Designing a minibinder against TonB

How can a helix grip a surface where nonpolar side chains lie among charged groups and exposed backbone? Covering the nonpolar parts releases water, but each polar group buried along with them needs a new partner. This is the problem posed by the strands and loops of the target, the outer membrane transport energization protein TonB from Odoribacteraceae.

Target sequence: MSLFFLITLIFTFDQVHAIQKDKNIYSQEPYLYLNVDKLPRFKYKNMNVTDYLYSKMEWPNDLDGQFSMIVSFVVTKDGRVDNVKVEKSECDECNKEVIRVLMQMPGWKAGKVDNKNVDVKLYLPISFRLFDSSILPQ

Starting binder: MVRIDDIIDQAKKDIKYKKGTELNKAGESDDEKDKEIAANILRQAKHKKIEELRENIDDEEVIEKVDKEMEEFIEEILQ

Co-folded model of the target and the binder:
């Protein structure tokens, strides 16, 4: 009895994976990261994504503390960032600036399925440390 | 020189740390949406680790075993 269930689950799992992969190839919607052979990569100087964001963001002046966000976005087959969405945010005042900087990121490499560039949706957790400049010595 | 079990153990620790530090801050107001987002982030981290292993290890059987062990662990911690 248990062996039959295991065999059925294995076949069902394999078929679902194949269907999802083929569906994304034939559909216009972005792939989920699980359905790609290679994820998009950010390659810009010696920076990770967080380093780039810190180097380009214009920070709110009146906030002090640690803030977290989760964003989603599409890396297109051409290596551009598109469809940026803030999924969760502890800093609503930061949202527009994070979106602006993410949309401008250079150096993304497209993800791949069967050695072809494809659009890929990613989720990115981001943390910021902000300082209220009105309380800092001049 | 590096044992496969050490690779798997370190990868599991990295996944658990990422869940505990970056994802618990997602809040409690939408548990099913939060689980979906957490699942995507953890599986992105796994996929990236597997790609890095493929660049450094030529043994596909080792890589497939690490992938399977990490996926089972992610399913366990997401319940």
């Amino acid at each position: 009895m248990s062996l039959f269930f295991l065999i059925t689950l294995i076949f069902t799992f394999d078929q679902v994976h194949a269907i999802q992969k083929d569906k994304n190839i034939y559909s216009q919607e972005p792939y989920l990261y699980l359905n790609v052979d290679k994820l998009p990569r950010f390659k810009y100087k010696n920076m990770n994504v967080t380093d780039y964001l810190y180097s380009k963001m214009e920070w709110p002046n009146d906030l002090d503390g640690q803030f977290s966000m989760i964003v989603s976005f599409v890396v297109t087959k051409d290596g551009r960032v598109d469809n940026v969405k803030v999924e969760k945010s502890e800093c609503d005042e930061c949202n527009k600036e994070v979106i602006r900087v993410l949309m401008q990121m250079p150096g993304w490499k497209a993800g791949k399925v069967d050695n072809k560039n494809v659009d890929v949706k990613l989720y990115l957790p981001i943390s910021f440390r902000l300082f209220d400049s009105s309380i800092l010595p001049q | 020189m590096v044992r496969i079990d050490d690779i798997i153990d370190q990868a599991k620790k990295d996944i658990k740390y990422k869940k505990g530090t970056e994802l618990n801050k997602a809040g409690e107001s939408d548990d099913e949406k939060d689980k979906e987002i957490a699942a995507n982030i953890l599986r992105q981290a796994k996929h990236k680790k597997i790609e890095e292993l493929r660049e450094n290890i030529d043994d596909e059987e080792v890589i497939e075993k690490v992938d399977k062990e990490m996926e089972e662990f992610i399913e366990e911690i997401l319940q």

All structures and outcomes here come from computational predictions of the interface, not from measurements. Each candidate makes substitutions in the parent sequence, meaning the best binder so far.

In the starting binder, Ile37 touches target Ile70, Glu87 and Tyr123, while Gln44 and His47 hydrogen-bond to the backbone of target Tyr123 and Val36, respectively. What do Ile37→Met, Gln44→Leu and His47→Val, all in helix 2, do together?

Result: Predicted affinity decreases sharply, and no reliable pose emerges. Removing two hydrogen-bonding side chains may be responsible, though the three effects cannot be separated.

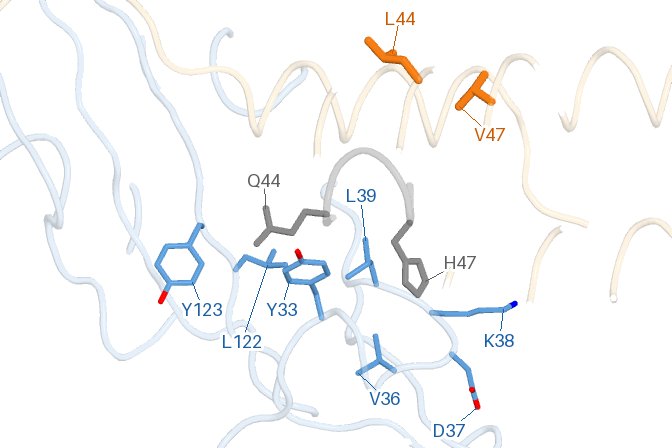
Gln44→Leu and His47→Val overlaid on the parent pose near target Val36 and Tyr123, with old side chains gray, new ones orange and target residues blue. Each close-up shows one of several predicted models, with close polar atoms joined by dashes; the text goes by what most predictions agree on, which may be fewer bonds.

Binder His47 also rests against target Lys38 and Leu39. How does His47→Trp fare alone?

Result: It is expected to hurt. The binder's placement becomes uncertain, perhaps because the larger ring fits this loop poorly.

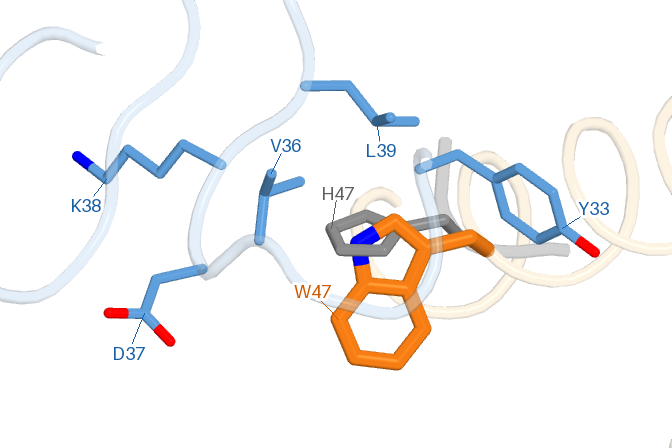
His47→Trp beside target Val36, Lys38 and Leu39.

What if Ile37→Leu moves a methyl branch beside target Ile70, Glu87 and Tyr123?

Result: Predicted binding is much stronger, and this becomes the parent sequence. Leucine keeps the same neighbors, while binder Asn40 gains a hydrogen bond to target Tyr33 and binder His47 gains one to the backbone of target Leu34. The new shape may seat the whole helix better.

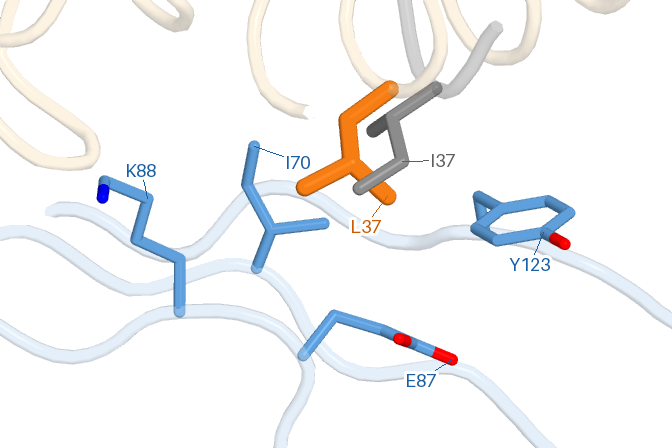
Ile37→Leu among target Ile70, Glu87 and Tyr123.

Binder Asn40 lies against target Tyr33 and Tyr123, and binder His47 now bonds to the backbone of target Leu34 and Val36. What follows from Asn40→Gln with His47→Leu?

Result: The pair is predicted to be strongly deleterious. Glutamine preserves the contacts at position 40, whereas leucine touches target Tyr33 and Leu34 without either hydrogen bond, making position 47 the likelier cause.

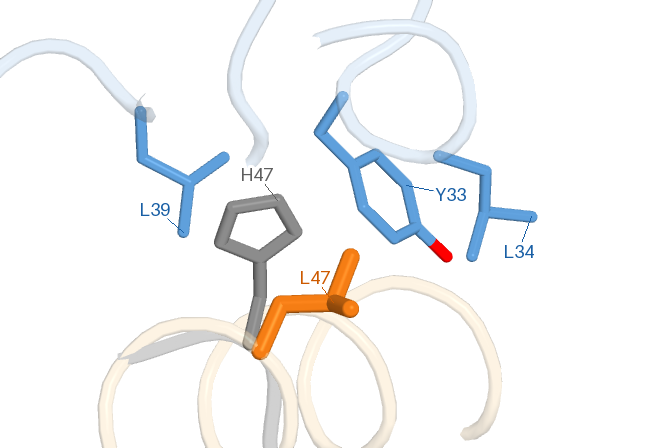
His47→Leu near target Tyr33 and Leu34, with the parent overlaid on the new pose.

Binder Ala26, in a loop, grazes target Ile70, binder Leu37 meets target Ile70, Glu87 and Tyr123, and binder Arg43 touches target Leu34. How do Ala26→Ser, Leu37→Trp and Arg43→Ile fare?

Result: Predicted affinity falls steeply, with no dependable pose. Crowding by tryptophan is one possible explanation.

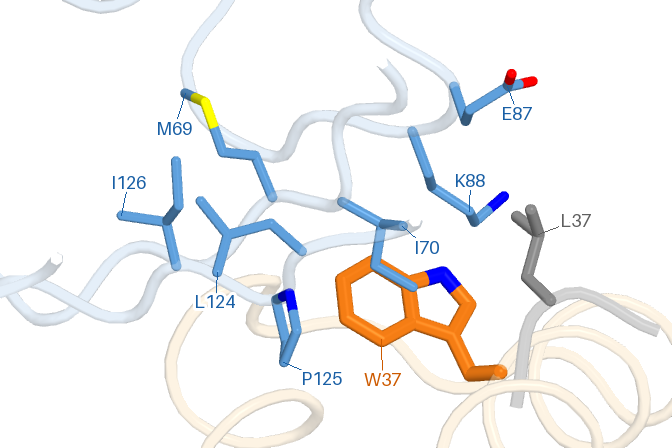
Leu37→Trp overlaid on the parent pose near target Ile70 and Glu87.

Binder Lys25 just reaches target Glu90, and binder Gln44 nestles against target Tyr33, Leu122 and Tyr123. What is the effect of Lys25→Gln with Gln44→Met?

Result: Predicted binding is weaker. Gln25 contacts target Lys88 and Glu90, and Met44 still touches target Leu122 and Tyr123. Methionine lacks glutamine's bond to the target backbone, however, which may outweigh the added packing.

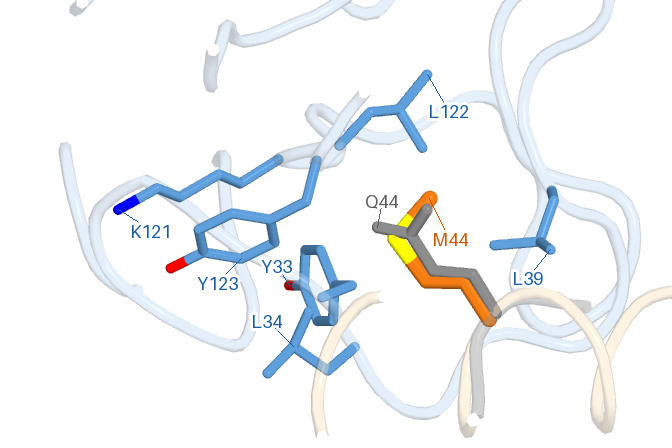
Gln44→Met beside target Leu122 and Tyr123.

Binder Leu37 covers target Ile70 and Tyr123, while binder His47 holds the target loop at Leu34 and Val36. What happens with Leu37→His and His47→Tyr?

Result: This candidate is expected to hurt greatly, and its pose is unresolved. Added polarity at position 37, added bulk at 47, or both could be at fault.

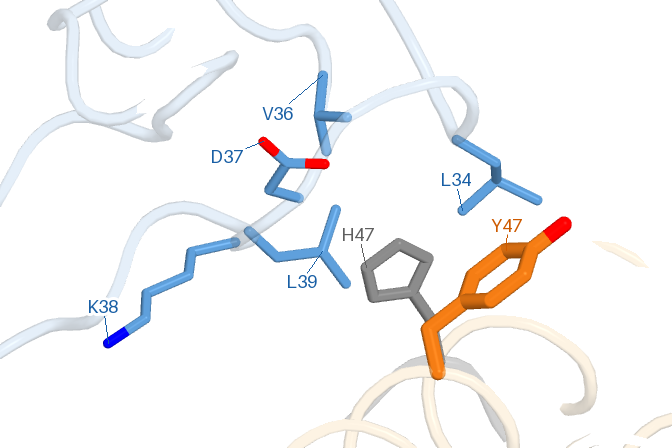
His47→Tyr overlaid on the parent pose near target Leu34 and Val36.

Asp9 and Gln10, in binder helix 1, have no lasting contact with the target. What do Asp9→Asn and Gln10→Glu do?

Result: Predicted affinity decreases. Neither new residue engages the target, and binder His47 loses its bond to target Leu34 for no evident reason.

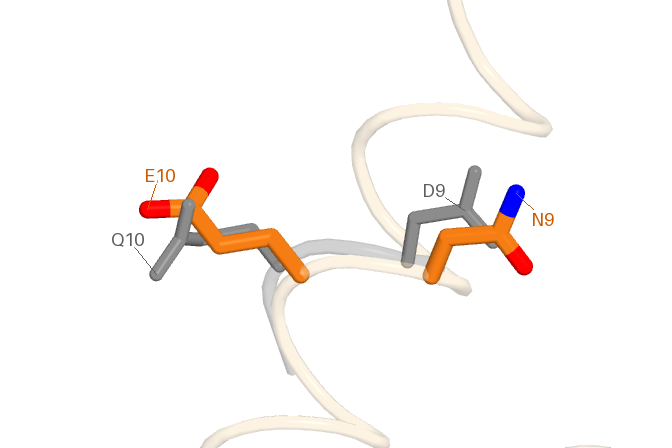
Asp9→Asn and Gln10→Glu, with no target residue close enough to show.

In the binder loop, Lys25 skims target Glu90 and Glu28 has no steady partner. What if Lys25→Val and Glu28→Leu accompany His47→Phe, beside target Leu34, Val36 and Leu39?

Result: The combination is predicted to be deleterious. Val25 reaches target Ser68, Leu28 meets target Ile70 and Lys88, and Phe47 touches target Val36 and Leu39. This packing apparently cannot replace histidine's two hydrogen bonds and the contacts lost elsewhere.

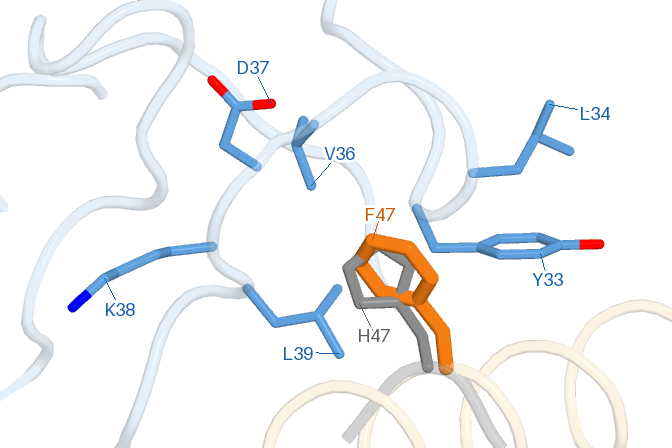
His47→Phe near target Leu34, Val36 and Leu39.

Binder Ala26 only brushes target Ile70, while binder Ile41 in helix 2 covers target Ile70, Tyr123 and Pro125. How do Ala26→Ile and Ile41→Val fare?

Result: Predicted affinity increases, and both substitutions enter the parent sequence. Ile26 rests on target Ile70 and Lys88, and Val41 retains target Ile70 and Pro125. Fuller coverage of this nonpolar patch may explain the gain, though neither substitution is tested alone.

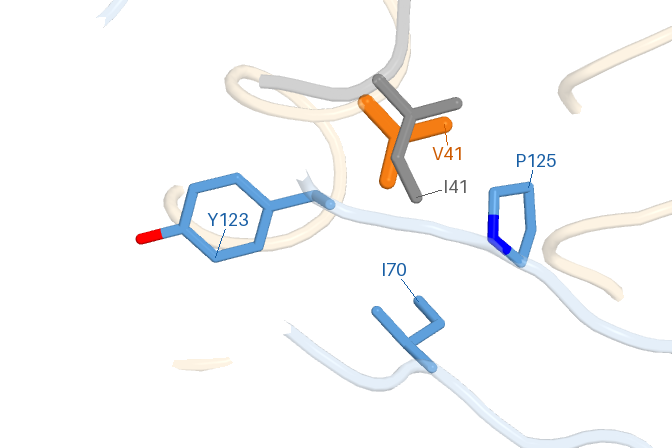
Ile41→Val beside target Ile70, Tyr123 and Pro125.

Binder Asn24 lightly touches target Ser68 and Ser127, and binder Gln44 bonds to the backbone of target Tyr123. What comes of Asn24→His with Gln44→Glu?

Result: Predicted binding is far weaker. His24 meets target Gln66, and Glu44 keeps a backbone bond, but binder His47 loses its bond to target Leu34. Partly burying a negative charge may be costly.

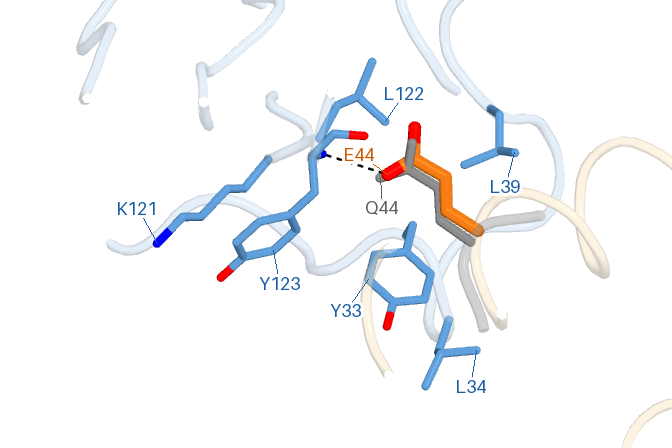
Gln44→Glu near target Tyr33, Leu122 and Tyr123.

Binder Ile26 and Leu37 share target Ile70, and binder Gln44 contacts target Leu34, Leu122 and Tyr123. What about Ile26→Lys, Leu37→Ile and Gln44→Glu?

Result: These are expected to hurt badly, and no trustworthy pose remains. Reversing the favorable leucine substitution probably contributes, as may the two new charges.

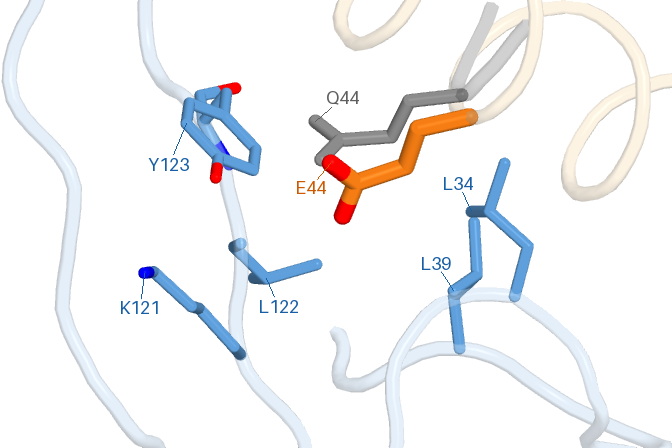
Gln44→Glu overlaid on the parent pose near target Leu122 and Tyr123.

Thr21, in binder helix 1, makes glancing contact with target Ser127. What does Thr21→Ile do?

Result: Predicted affinity drops markedly. Isoleucine finds no steady partner, and binder His47 loses its bond to target Leu34 and its packing against target Val36. Local contacts do not explain this; the binder may shift as a whole.

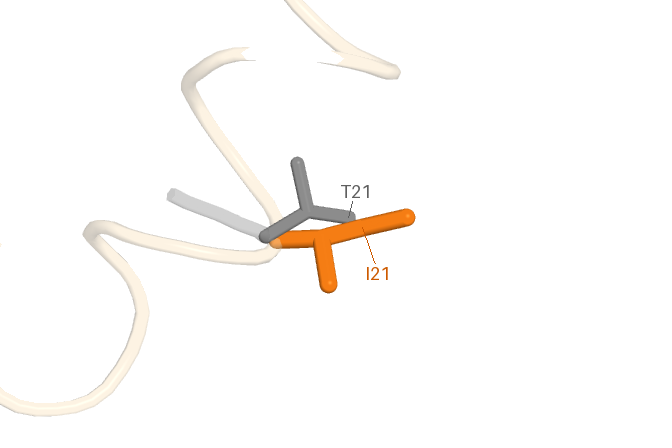
Thr21→Ile, with no target residue close enough to show.

Binder Val41 sits on target Ile70 and Pro125. How does Val41→Ala compare?

Result: It is predicted to be highly deleterious. Alanine reaches target Pro125 but no longer Ile70, suggesting that it is too small for a space that valine or isoleucine can fill.

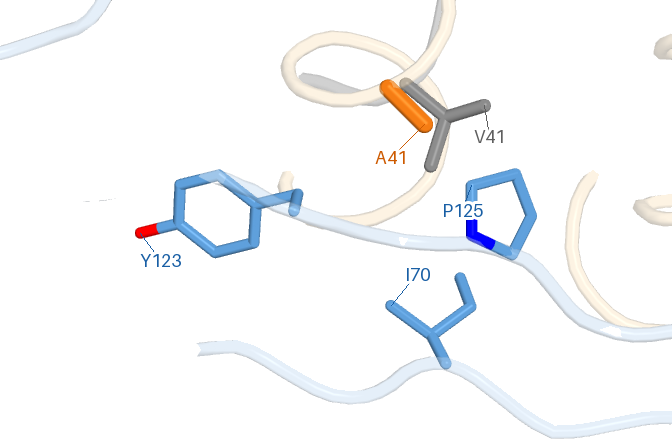
Val41→Ala beside target Ile70 and Pro125.

Binder Asn40 now hydrogen-bonds to target Tyr123, while binder Lys18 and Lys48 graze target Pro125 and Leu39, respectively. What follows from Lys18→Ile, Asn40→Leu and Lys48→Glu?

Result: The set is expected to help, and all three join the parent sequence. Leu40 lies against target Tyr33 and Tyr123, its backbone bonding to Tyr33. Glu48 contacts target Leu39, while Ile18 stays peripheral. New hydrogen bonds also link binder Glu22 to target Ser68, and binder Asn24 to target Gln66 and Glu90. Leucine plausibly suits the aromatic rings, but the gain cannot be assigned to one substitution.

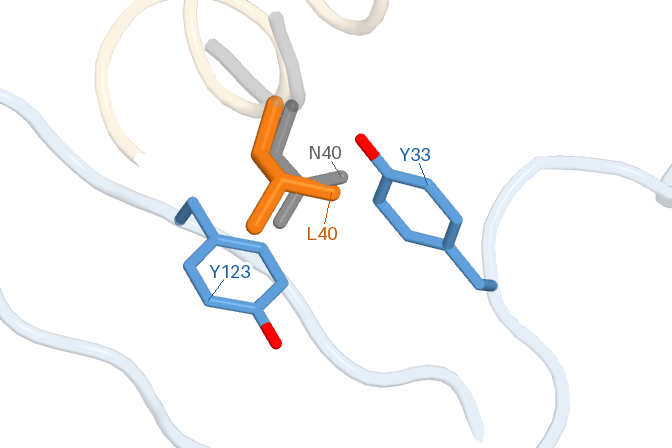
Asn40→Leu beside target Tyr33 and Tyr123.

With binder Leu40 against those two target tyrosines, what is the effect of Leu40→Pro?

Result: Predicted binding is much weaker. Proline touches both tyrosines, but the backbone bond to target Tyr33 disappears, as do the new bonds from binder Glu22 and Asn24. Lacking an amide hydrogen, proline probably distorts helix 2.

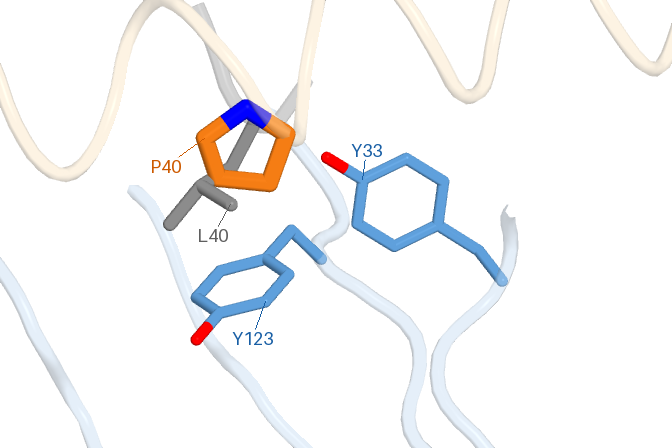
Leu40→Pro beside target Tyr33 and Tyr123.

The best design carries Lys18→Ile, Ala26→Ile, Ile37→Leu, Asn40→Leu, Ile41→Val and Lys48→Glu. Its interface is confidently modelled, and its predicted binding is far stronger than that of the starting binder.

Final binder: MVRIDDIIDQAKKDIKYIKGTELNKIGESDDEKDKELAALVLRQAKHEKIEELRENIDDEEVIEKVDKEMEEFIEEILQ

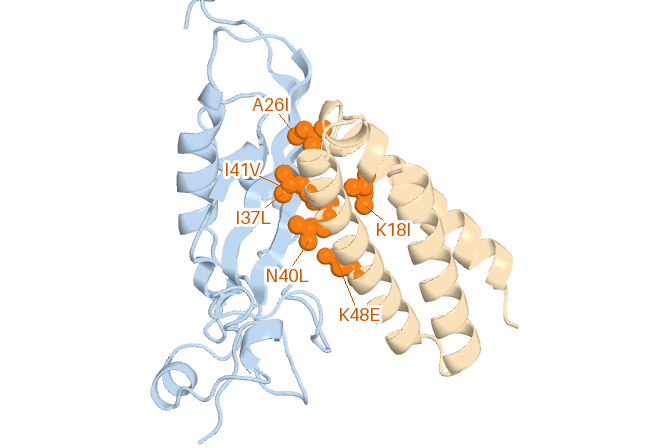
The final complex, with the target pale blue, the binder pale orange and side chains that differ from the start as orange spheres.

The predictions favor medium-sized aliphatic side chains over the target's Ile70, Pro125, Tyr123 and Tyr33. On the binder, that means leucine at 37 and more bulk than alanine at 41, each supported by a single substitution, along with isoleucine at 26 and leucine at 40, supported only in combinations.

They also favor polar side chains that pair with the target backbone: binder Gln44 with target Tyr123, and binder His47 with target Leu34 and Val36. Every candidate replacing either has weaker predicted binding. Around this core, binder residues 24 to 26 hydrogen-bond to target Glu90, and binder Asp34 and Glu55 form salt bridges with target Lys88 and Lys38, respectively. The predictions argue against proline at 40, isoleucine at 21, and larger rings or nonpolar side chains at 47, and, less directly, against rings at 37 or a negative charge at 44.